# Nanobody variants against the Flp pilus assembly protein RcpC/CpaB domain-containing protein

The target is the Flp pilus assembly protein RcpC/CpaB domain-containing protein from Vibrio.

Target sequence, possibly one domain of the protein: MKLNLKWLAVASLLAGPAHAAYEIQTTKGFEQTSHIYTGDTIREVGSINSFQTSGEIIVSVESAHASEVFDTVKQLDVQLVLSIDRSSDTKMVVINAGDKDLLDVQQTLQSLPGVTQVSLSAKQQDRAQ

Starting nanobody, numbered sequentially from its first residue: QVQLQESGGGLVQAGGSLRLSCAASGSKGSAYLLGWYRQAPGKEREFVAGIINSGLLIYADSVKGRFTISRDNDTVYLQMNSLKPEDTAVYYCAAFDALTPTDSDNDNYWGQGTQVTVSS

Co-folded model of the target and the binder:
């Protein structure tokens, strides 16, 4: 099974990599990226809407697996901001990634069992006045 | 100790709008989240929207793009647009006073709830 990004970079550039979820704003417009940091302006591939990242990441996880998220947050040395019940069997965990690569943090958390969503937050549109 | 009072619920046709208000009184400097939960008949209470200490606004996926949470001093508002019958629920204002959120247990304060009914 050839699902590696290296496979796609050689033979399947026209098909695109399976995990290119975002583009980053550069002086040349929006380009694919493997790294995102707090303050970068990004958009999802296929979207016309862009936003500047705040460094906050929102994790949705099954309650039975929340401890793995907490442990991983500690191992990644990112700030745990808040954990609340979304429902009786799901939790929402908010972290601040600080100076860490947001894509690396997102992908690491998304790989954990019971994690259903990991969202990057916008600086300008997701703020209370 | 925090006290929360909701208002603004009612009956509305699908596609309509309502604006909920929650007046918060008491100790507000330690709250980690101010926001809204809802409970539909026969279902467990679920998160709708919140404002955390940093000012970050958080929405449940089912309401993102349709609901807007905002804050003016001690009052939290929930503007609900493009309402659907599945939004029918009792809406509760909530304040979470958690100083060290390393596990699942938070001190919670709840209002009495306000009924929102969306007819098709």
């Amino acid at each position: 099974m050839k699902l590696n990004l290296k496979w796609l970079a050689v033979a399947s550039l026209l098909a695109g990599p399976a995990h290119a979820a975002y583009e980053i704003q550069t002086t040349k417009g929006f380009e694919q990226t493997s790294h995102i940091y707090t303050g970068d302006t990004i958009r999802e591939v296929g979207s016309i809407n862009s936003f500047q990242t705040s460094g906050e990441i929102i994790v949705s996880v099954e309650s039975a697996h929340a401890s793995e998220v907490f442990d991983t947050v500690k191992q990644l040395d990112v700030q745990l901001v808040l954990s609340i019940d979304r429902s009786s069997d799901t939790k929402m965990v908010v972290i601040n990634a600080g100076d860490k690569d947001l894509l690396d943090v997102q992908q690491t958390l998304q790989s954990l069992p019971g994690v259903t969503q990991v969202s990057l937050s916008a600086k300008q549109q997701d703020r209370a006045q | 100790q925090v006290q929360l009072q909701e208002s603004g619920g009612g009956l509305v046709q699908a596609g309509g709008s309502l604006r909920l208000s929650c007046a918060a009184s008491g100790s507000k400097g330690s709250a980690y989240l101010l926001g809204w939960y809802r409970q539909a008949p026969g279902k467990e209470r679920e998160f709708v929207a919140g404002i955390i200490n940093s000012g970050l606004l958080i929405y449940a996926d089912s309401v993102k793009g349709r609901f807007t949470i905002s804050r003016d001093n001690d009052t939290v508002y929930l503007q609900m647009n493009s309402l659907k019958p599945e939004d029918t629920a009792v809406y509760y204002c909530a304040a979470f006073d958690a100083l060290t959120p390393t596990d699942s247990d938070n001190d919670n304060y709840w209002g009495q709830g306000t009924q929102v009914t969306v007819s098709s």

Every structure and every effect described here is computed; none comes from a binding experiment.

## I58L, T102D and S104G

This variant changes I58 in CDR2 to leucine, and T102 and S104 in CDR3 to aspartate and glycine. It is superior to the starting design by the score, and all three changes carry forward into the template. The binder's I58 sits against the target's I58 and M92. L58 keeps both neighbors and adds V94, so leucine probably suits this greasy patch a little better. Neither CDR3 position has a steady target contact before or after, so their share of the gain is unclear.

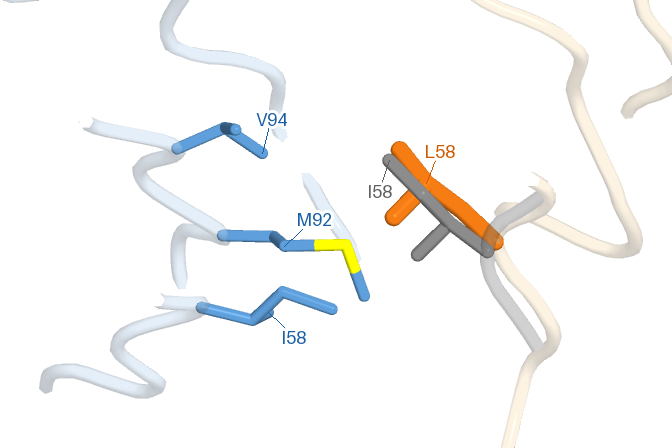
Close-up of I58L, with the old side chain in gray, the new one in orange and the target's I58, M92 and V94 in blue. Throughout, dashed lines are the polar contacts of just the one model drawn; the text goes by what most predictions agree on, which may be fewer bonds.

## L56A and P101A

Here L56 in CDR2 and P101 in CDR3 both become alanine. The variant is predicted to be neutral, and the template stays as it was. L56 lies against the target's E56 and I58, while A56 only grazes S121 and A122. P101 covers F70 and L80, and A101 reaches nothing steadily. The binder also shifts: its L33, I52 and L58 each lose a hydrophobic neighbor, while its Y32 gains a hydrogen bond to E56 and packing on V81 and L82. Those gains may offset the losses.

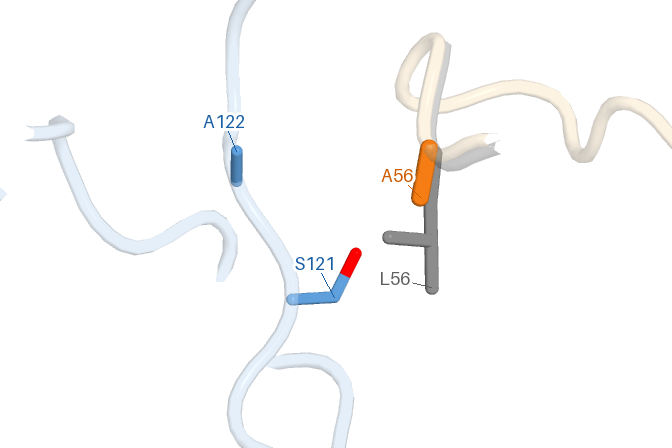
Close-up of L56A, with the old binder laid onto the new pose and the target's S121 and A122 drawn.

## F96A and P101K

Two CDR3 residues change: F96 to alanine and P101 to lysine. The variant is predicted to bind worse than the template, which is kept. F96 packs against the target's I84, whereas A96 makes only slight contact with L82. K101 keeps a faint touch on L80 and loses F70. The binder shifts and Y32 makes the same new contacts as in the L56A and P101A variant, but the hydrogen bonds from Y37 and E44 to the backbone of D85 and S88 disappear. Swapping an aromatic ring for a methyl group probably costs hydrophobic contact, though the lysine came along with it.

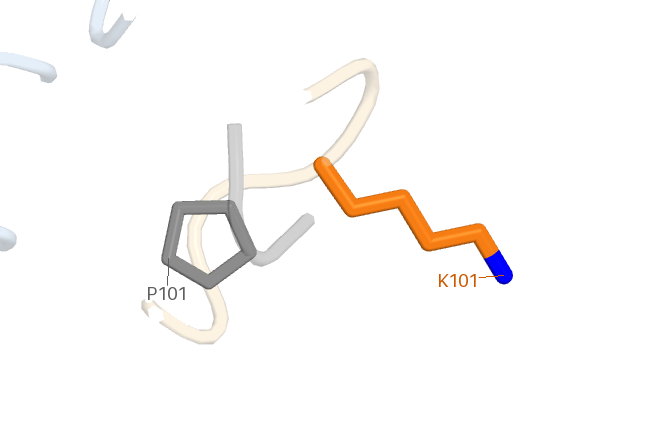
Close-up of P101K, with the old binder laid onto the new pose and no target residue close enough to be drawn.

## L56M, L99I and D102E

This variant changes L56 in CDR2 to methionine, and L99 and D102 in CDR3 to isoleucine and glutamate. By the score it is level with the template, which does not change. M56 still covers the target's I58 but trades E56 for S121. I99 turns a loose contact with L80, V81 and L82 into firm packing, with a backbone-to-backbone hydrogen bond to V81. Position 102 has no steady partner either way. The pose moves, and the binder's L33, F47 and I52 each give up a hydrophobic contact, so the gains at I99 and Y32 may simply be cancelled.

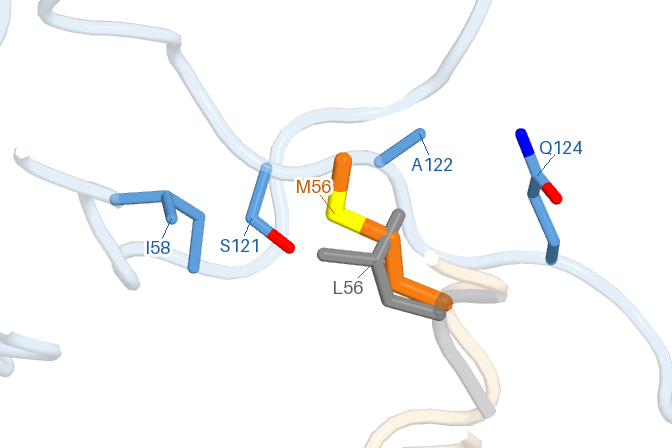
Close-up of L56M, with the old binder laid onto the new pose and the target's I58, S121, A122 and Q124 drawn.

## L33V and G55F

L33 in CDR1 becomes valine, and G55 in CDR2 becomes phenylalanine. The variant is predicted to be strongly deleterious, so the template stands. In the template, L33 packs on the target's L82 and I84, and G55 lies lightly beside Q124. The model of the new variant does not settle into a reliable placement, so its contacts cannot be read. A bulky aromatic ring may be hard to fit where glycine had no side chain, but the pair does not show which change matters more.

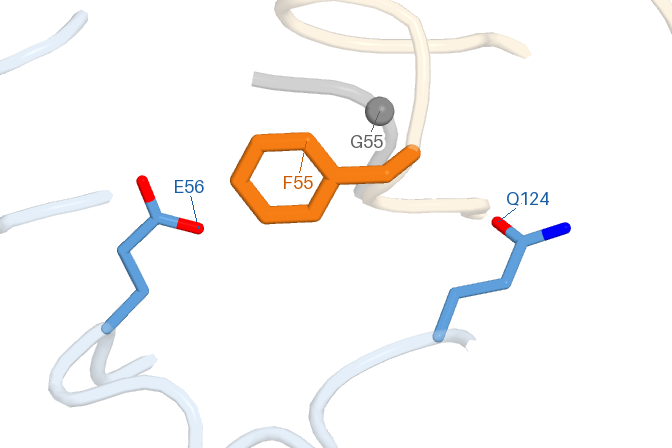
Close-up of G55F, with the target's E56 and Q124 drawn.

## S54R and L57Q

Both changes are in CDR2: S54 to arginine and L57 to glutamine. The variant is predicted to be far more harmful than harmless, and the template is retained. S54 makes a hydrogen bond to the target's E56. R54 comes near E56 and N96 without forming a steady bond, even though its charge is opposite to that of E56. Q57, like L57, only skims the surface, near Q124 and R127. Elsewhere L33 loses I84, I52 loses L82 and E44 loses its bond to the backbone of S88. The loss of these contacts fits the poor result.

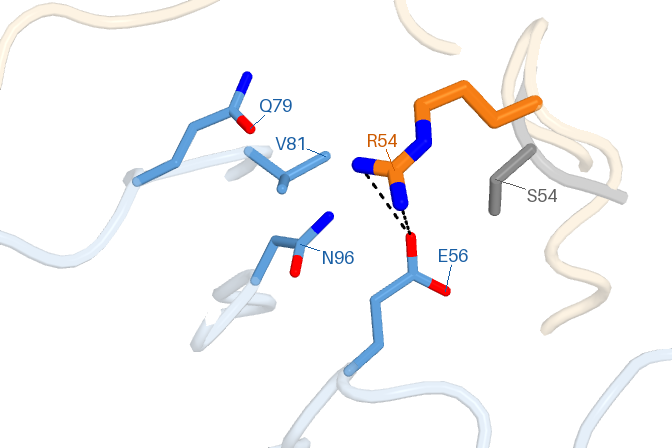
Close-up of S54R, with the target's E56, Q79, V81 and N96 drawn.

## I52L, A98L and L99V

This variant changes I52 in CDR2 to leucine, and A98 and L99 in CDR3 to leucine and valine. It is predicted to be helpful, and all three changes join the template. L52 keeps the contact that I52 had with the target's L82. A98 touches nothing steadily, while L98 packs on L82. V99 gives up the light contacts of L99, and L33 loses I84. The larger hydrophobic side chain at 98 is a likely contributor, although the three changes are not separated.

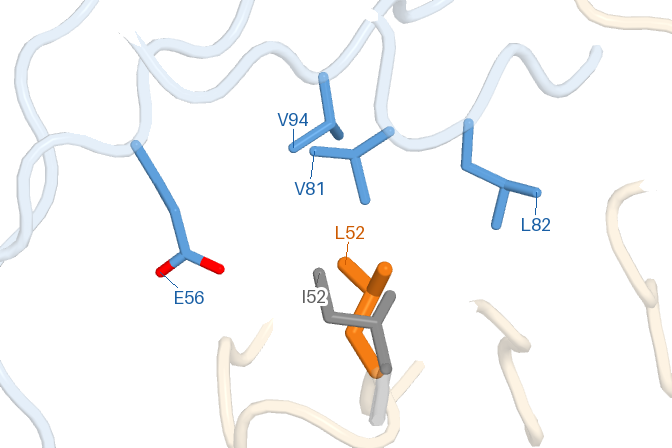
Close-up of I52L, with the target's E56, V81, L82 and V94 drawn.

## G55E, L56V and L98T

G55 and L56 in CDR2 become glutamate and valine, and L98 in CDR3 becomes threonine. The variant is predicted to bind much worse, and none of it is kept. L56 packs on the target's E56, I58 and V94, but V56 meets only S121. T98 loses L82 and stays just within reach of V81. E55 remains a light neighbor of Q124, as G55 was. L52 also comes away from L82, while Y32 gains V81. Shorter side chains at 56 and 98 probably leave the hydrophobic surface less well covered.

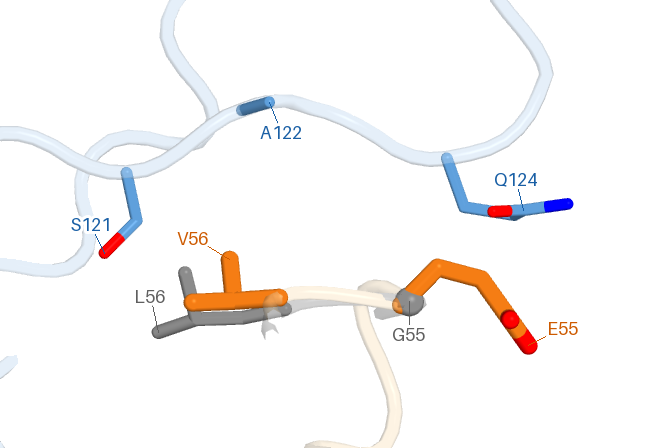
Close-up of L56V and G55E, with the old binder laid onto the new pose and the target's S121, A122 and Q124 drawn.

## S54E, L57H and N106T

Here S54 and L57 in CDR2 become glutamate and histidine, and N106 in CDR3 becomes threonine. By the score the variant is far inferior, leaving the template in place. S54 loses its hydrogen bond to the target's E56, and E54 sits loosely by Q124 and Q125 instead. Like charges repel, which may explain why E54 is not beside E56. N106 bonds to the backbone of S83, a link that T106 does not keep. H57 stays close to Q124 without holding it.

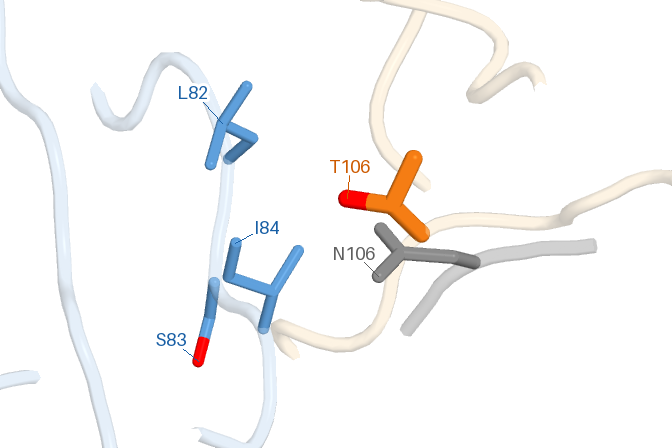
Close-up of N106T, with the target's L82, S83 and I84 drawn.

## L33T and D103T

L33 in CDR1 and D103 in CDR3 both become threonine. The variant is predicted to be severely harmful, and the template remains. L33 packs on the target's L82, and T33 has no steady contact at all. D103 has only a light touch on F70 and L80, which T103 loses. A smaller, more polar side chain at 33 is a plausible cause, but D103T is not ruled out.

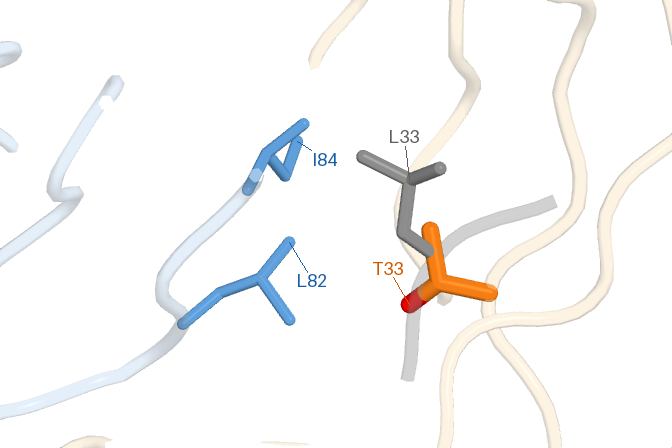
Close-up of L33T, with the target's L82 and I84 drawn.

## L52F, G55D and D103N

L52 and G55 in CDR2 become phenylalanine and aspartate, and D103 in CDR3 becomes asparagine. The variant is predicted to be highly deleterious, so nothing carries forward. F52 keeps the target's L82 and adds I84, which alone would look like a gain. However, the S54 bond to E56 and the L98 packing on L82 are both lost. D55 lies loosely among E56, A122, K123 and Q124, and its negative charge near E56 may be unwelcome. N103 keeps a faint contact with F70 only.

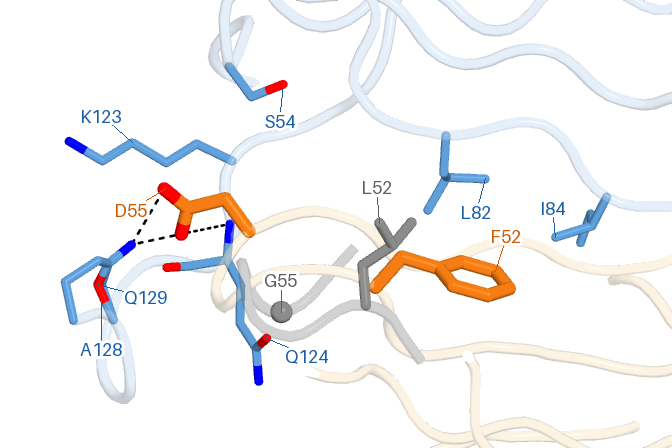
Close-up of L52F and G55D, with the target's S54, L82, I84, K123, Q124, A128 and Q129 drawn.

## G55T, L56V and G104D

This variant changes G55 and L56 in CDR2 to threonine and valine, and G104 in CDR3 to aspartate. It is predicted to bind far worse than the template, which is unchanged. In the template, L56 covers the target's E56, I58 and V94, while G55 lies near Q124 and G104 near L80 and S83. The new model gives no placement that can be trusted, so the contacts do not say which change does the damage.

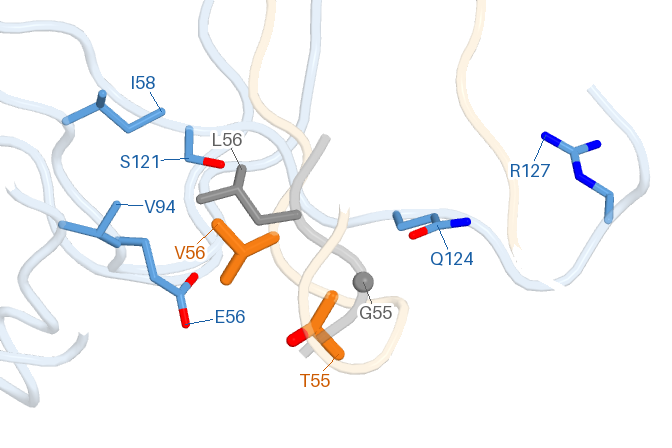
Close-up of L56V and G55T, with the target's E56, I58, V94, S121, Q124 and R127 drawn.

## G29V and T100D

G29 in CDR1 becomes valine, and T100 in CDR3 becomes aspartate. The variant is predicted to be beneficial, and both changes enter the template. Neither position has a steady target contact before or after, so any effect must be indirect. Around them, Y32 gains the target's V81, F96 gains L82 and L98 gains L80. E44 is no longer close to the like-charged D89. Against that, L52 loses L82 and L56 loses V94. The contacts do not show how the two changes bring this about.

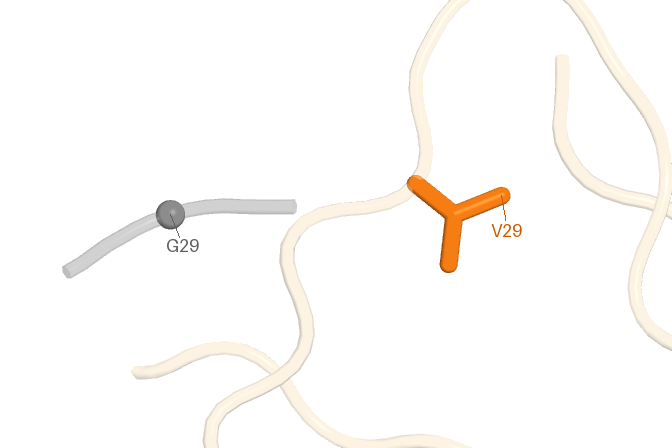
Close-up of G29V, with the old binder laid onto the new pose and no target residue close enough to be drawn.

## L33V, L52R and P101A

L33 in CDR1 becomes valine, L52 in CDR2 becomes arginine, and P101 in CDR3 becomes alanine. By the score this variant is far inferior, and the template is kept. V33 still packs on the target's L82, and A101 touches L80 as lightly as P101 did. R52 gives up V94 for a salt bridge with E56, while S54 loses its own bond to E56 and Y32 loses V81. New contacts from L56 and V99 do not rescue the variant. The charge gained at 52 apparently does not repay what is lost around it.

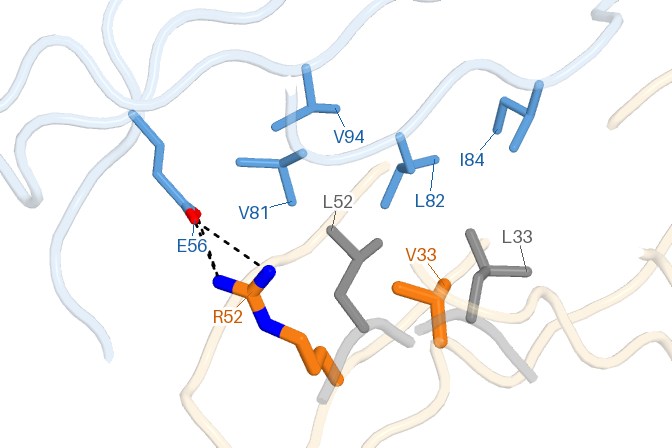
Close-up of L52R and L33V, with the target's E56, V81, L82, I84 and V94 drawn.

## L57G and L98M

L57 in CDR2 becomes glycine, and L98 in CDR3 becomes methionine. The variant is predicted to be strongly harmful, and the template stays. M98 packs on the target's L80, V81 and L82, where L98 has only L80. G57 brushes R127 instead of Q124. The contacts therefore do not explain the result, and the two changes cannot be told apart.

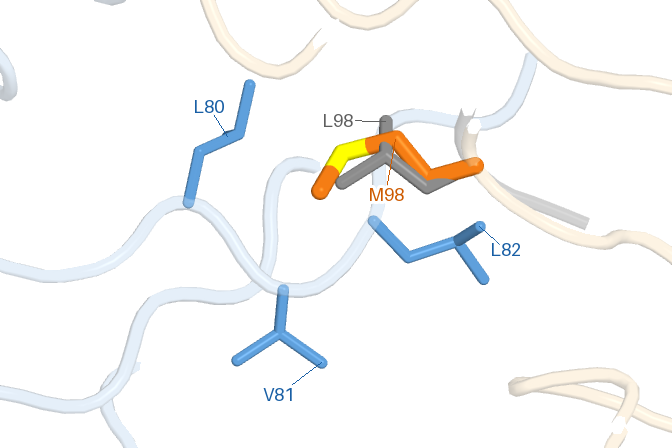
Close-up of L98M, with the target's L80, V81 and L82 drawn.

## The best design

The best design is the template that includes G29V and T100D. It also carries I52L, I58L, A98L, L99V, T102D and S104G, and is predicted to bind far better than the starting nanobody. In its final model, D102 forms a salt bridge with the target's K74.

Final nanobody: QVQLQESGGGLVQAGGSLRLSCAASGSKVSAYLLGWYRQAPGKEREFVAGILNSGLLLYADSVKGRFTISRDNDTVYLQMNSLKPEDTAVYYCAAFDLVDPDDGDNDNYWGQGTQVTVSS

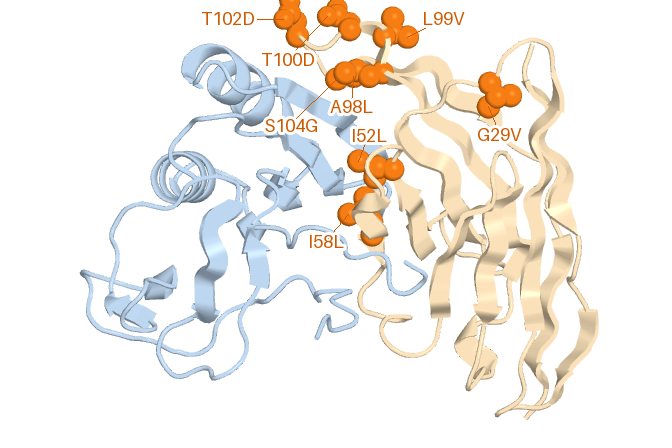
The whole final complex, with the target in pale blue, the binder in pale orange and the side chains that differ from the start as orange spheres.

## What this target wants from a binder

The predictions favor a hydrophobic core set against the target's strands. Leucine serves at binder positions 33, 52, 58 and 98, facing a surface that includes I58, L80, L82, M92 and V94. Valine or threonine at 33, phenylalanine or arginine at 52, and threonine or methionine at 98 appear only in variants that fare far worse, always with other changes. Phenylalanine at 96 also looks worth keeping. Position 56 is more tolerant: alanine and methionine occur in neutral variants, but valine only in poor ones.

Polar contacts frame this core. The predictions favor a small hydroxyl side chain at 54 to bond with E56, and asparagine at 106 to reach the backbone of S83. Y37 and E44 supply further hydrogen bonds, though neither was varied. An acidic residue at 102 can pair with K74.

Glycine at 55 is best left alone, since phenylalanine, glutamate, aspartate and threonine there all occur in strongly harmful variants; in the final model its backbone bonds to Q124. Leucine at 57 follows the same pattern despite its light contacts. At 101, lysine looks unhelpful, while alanine gives mixed results. Above all, the predictions advise against placing negative charge near E56, or trading the hydrophobic core for a single new charged contact.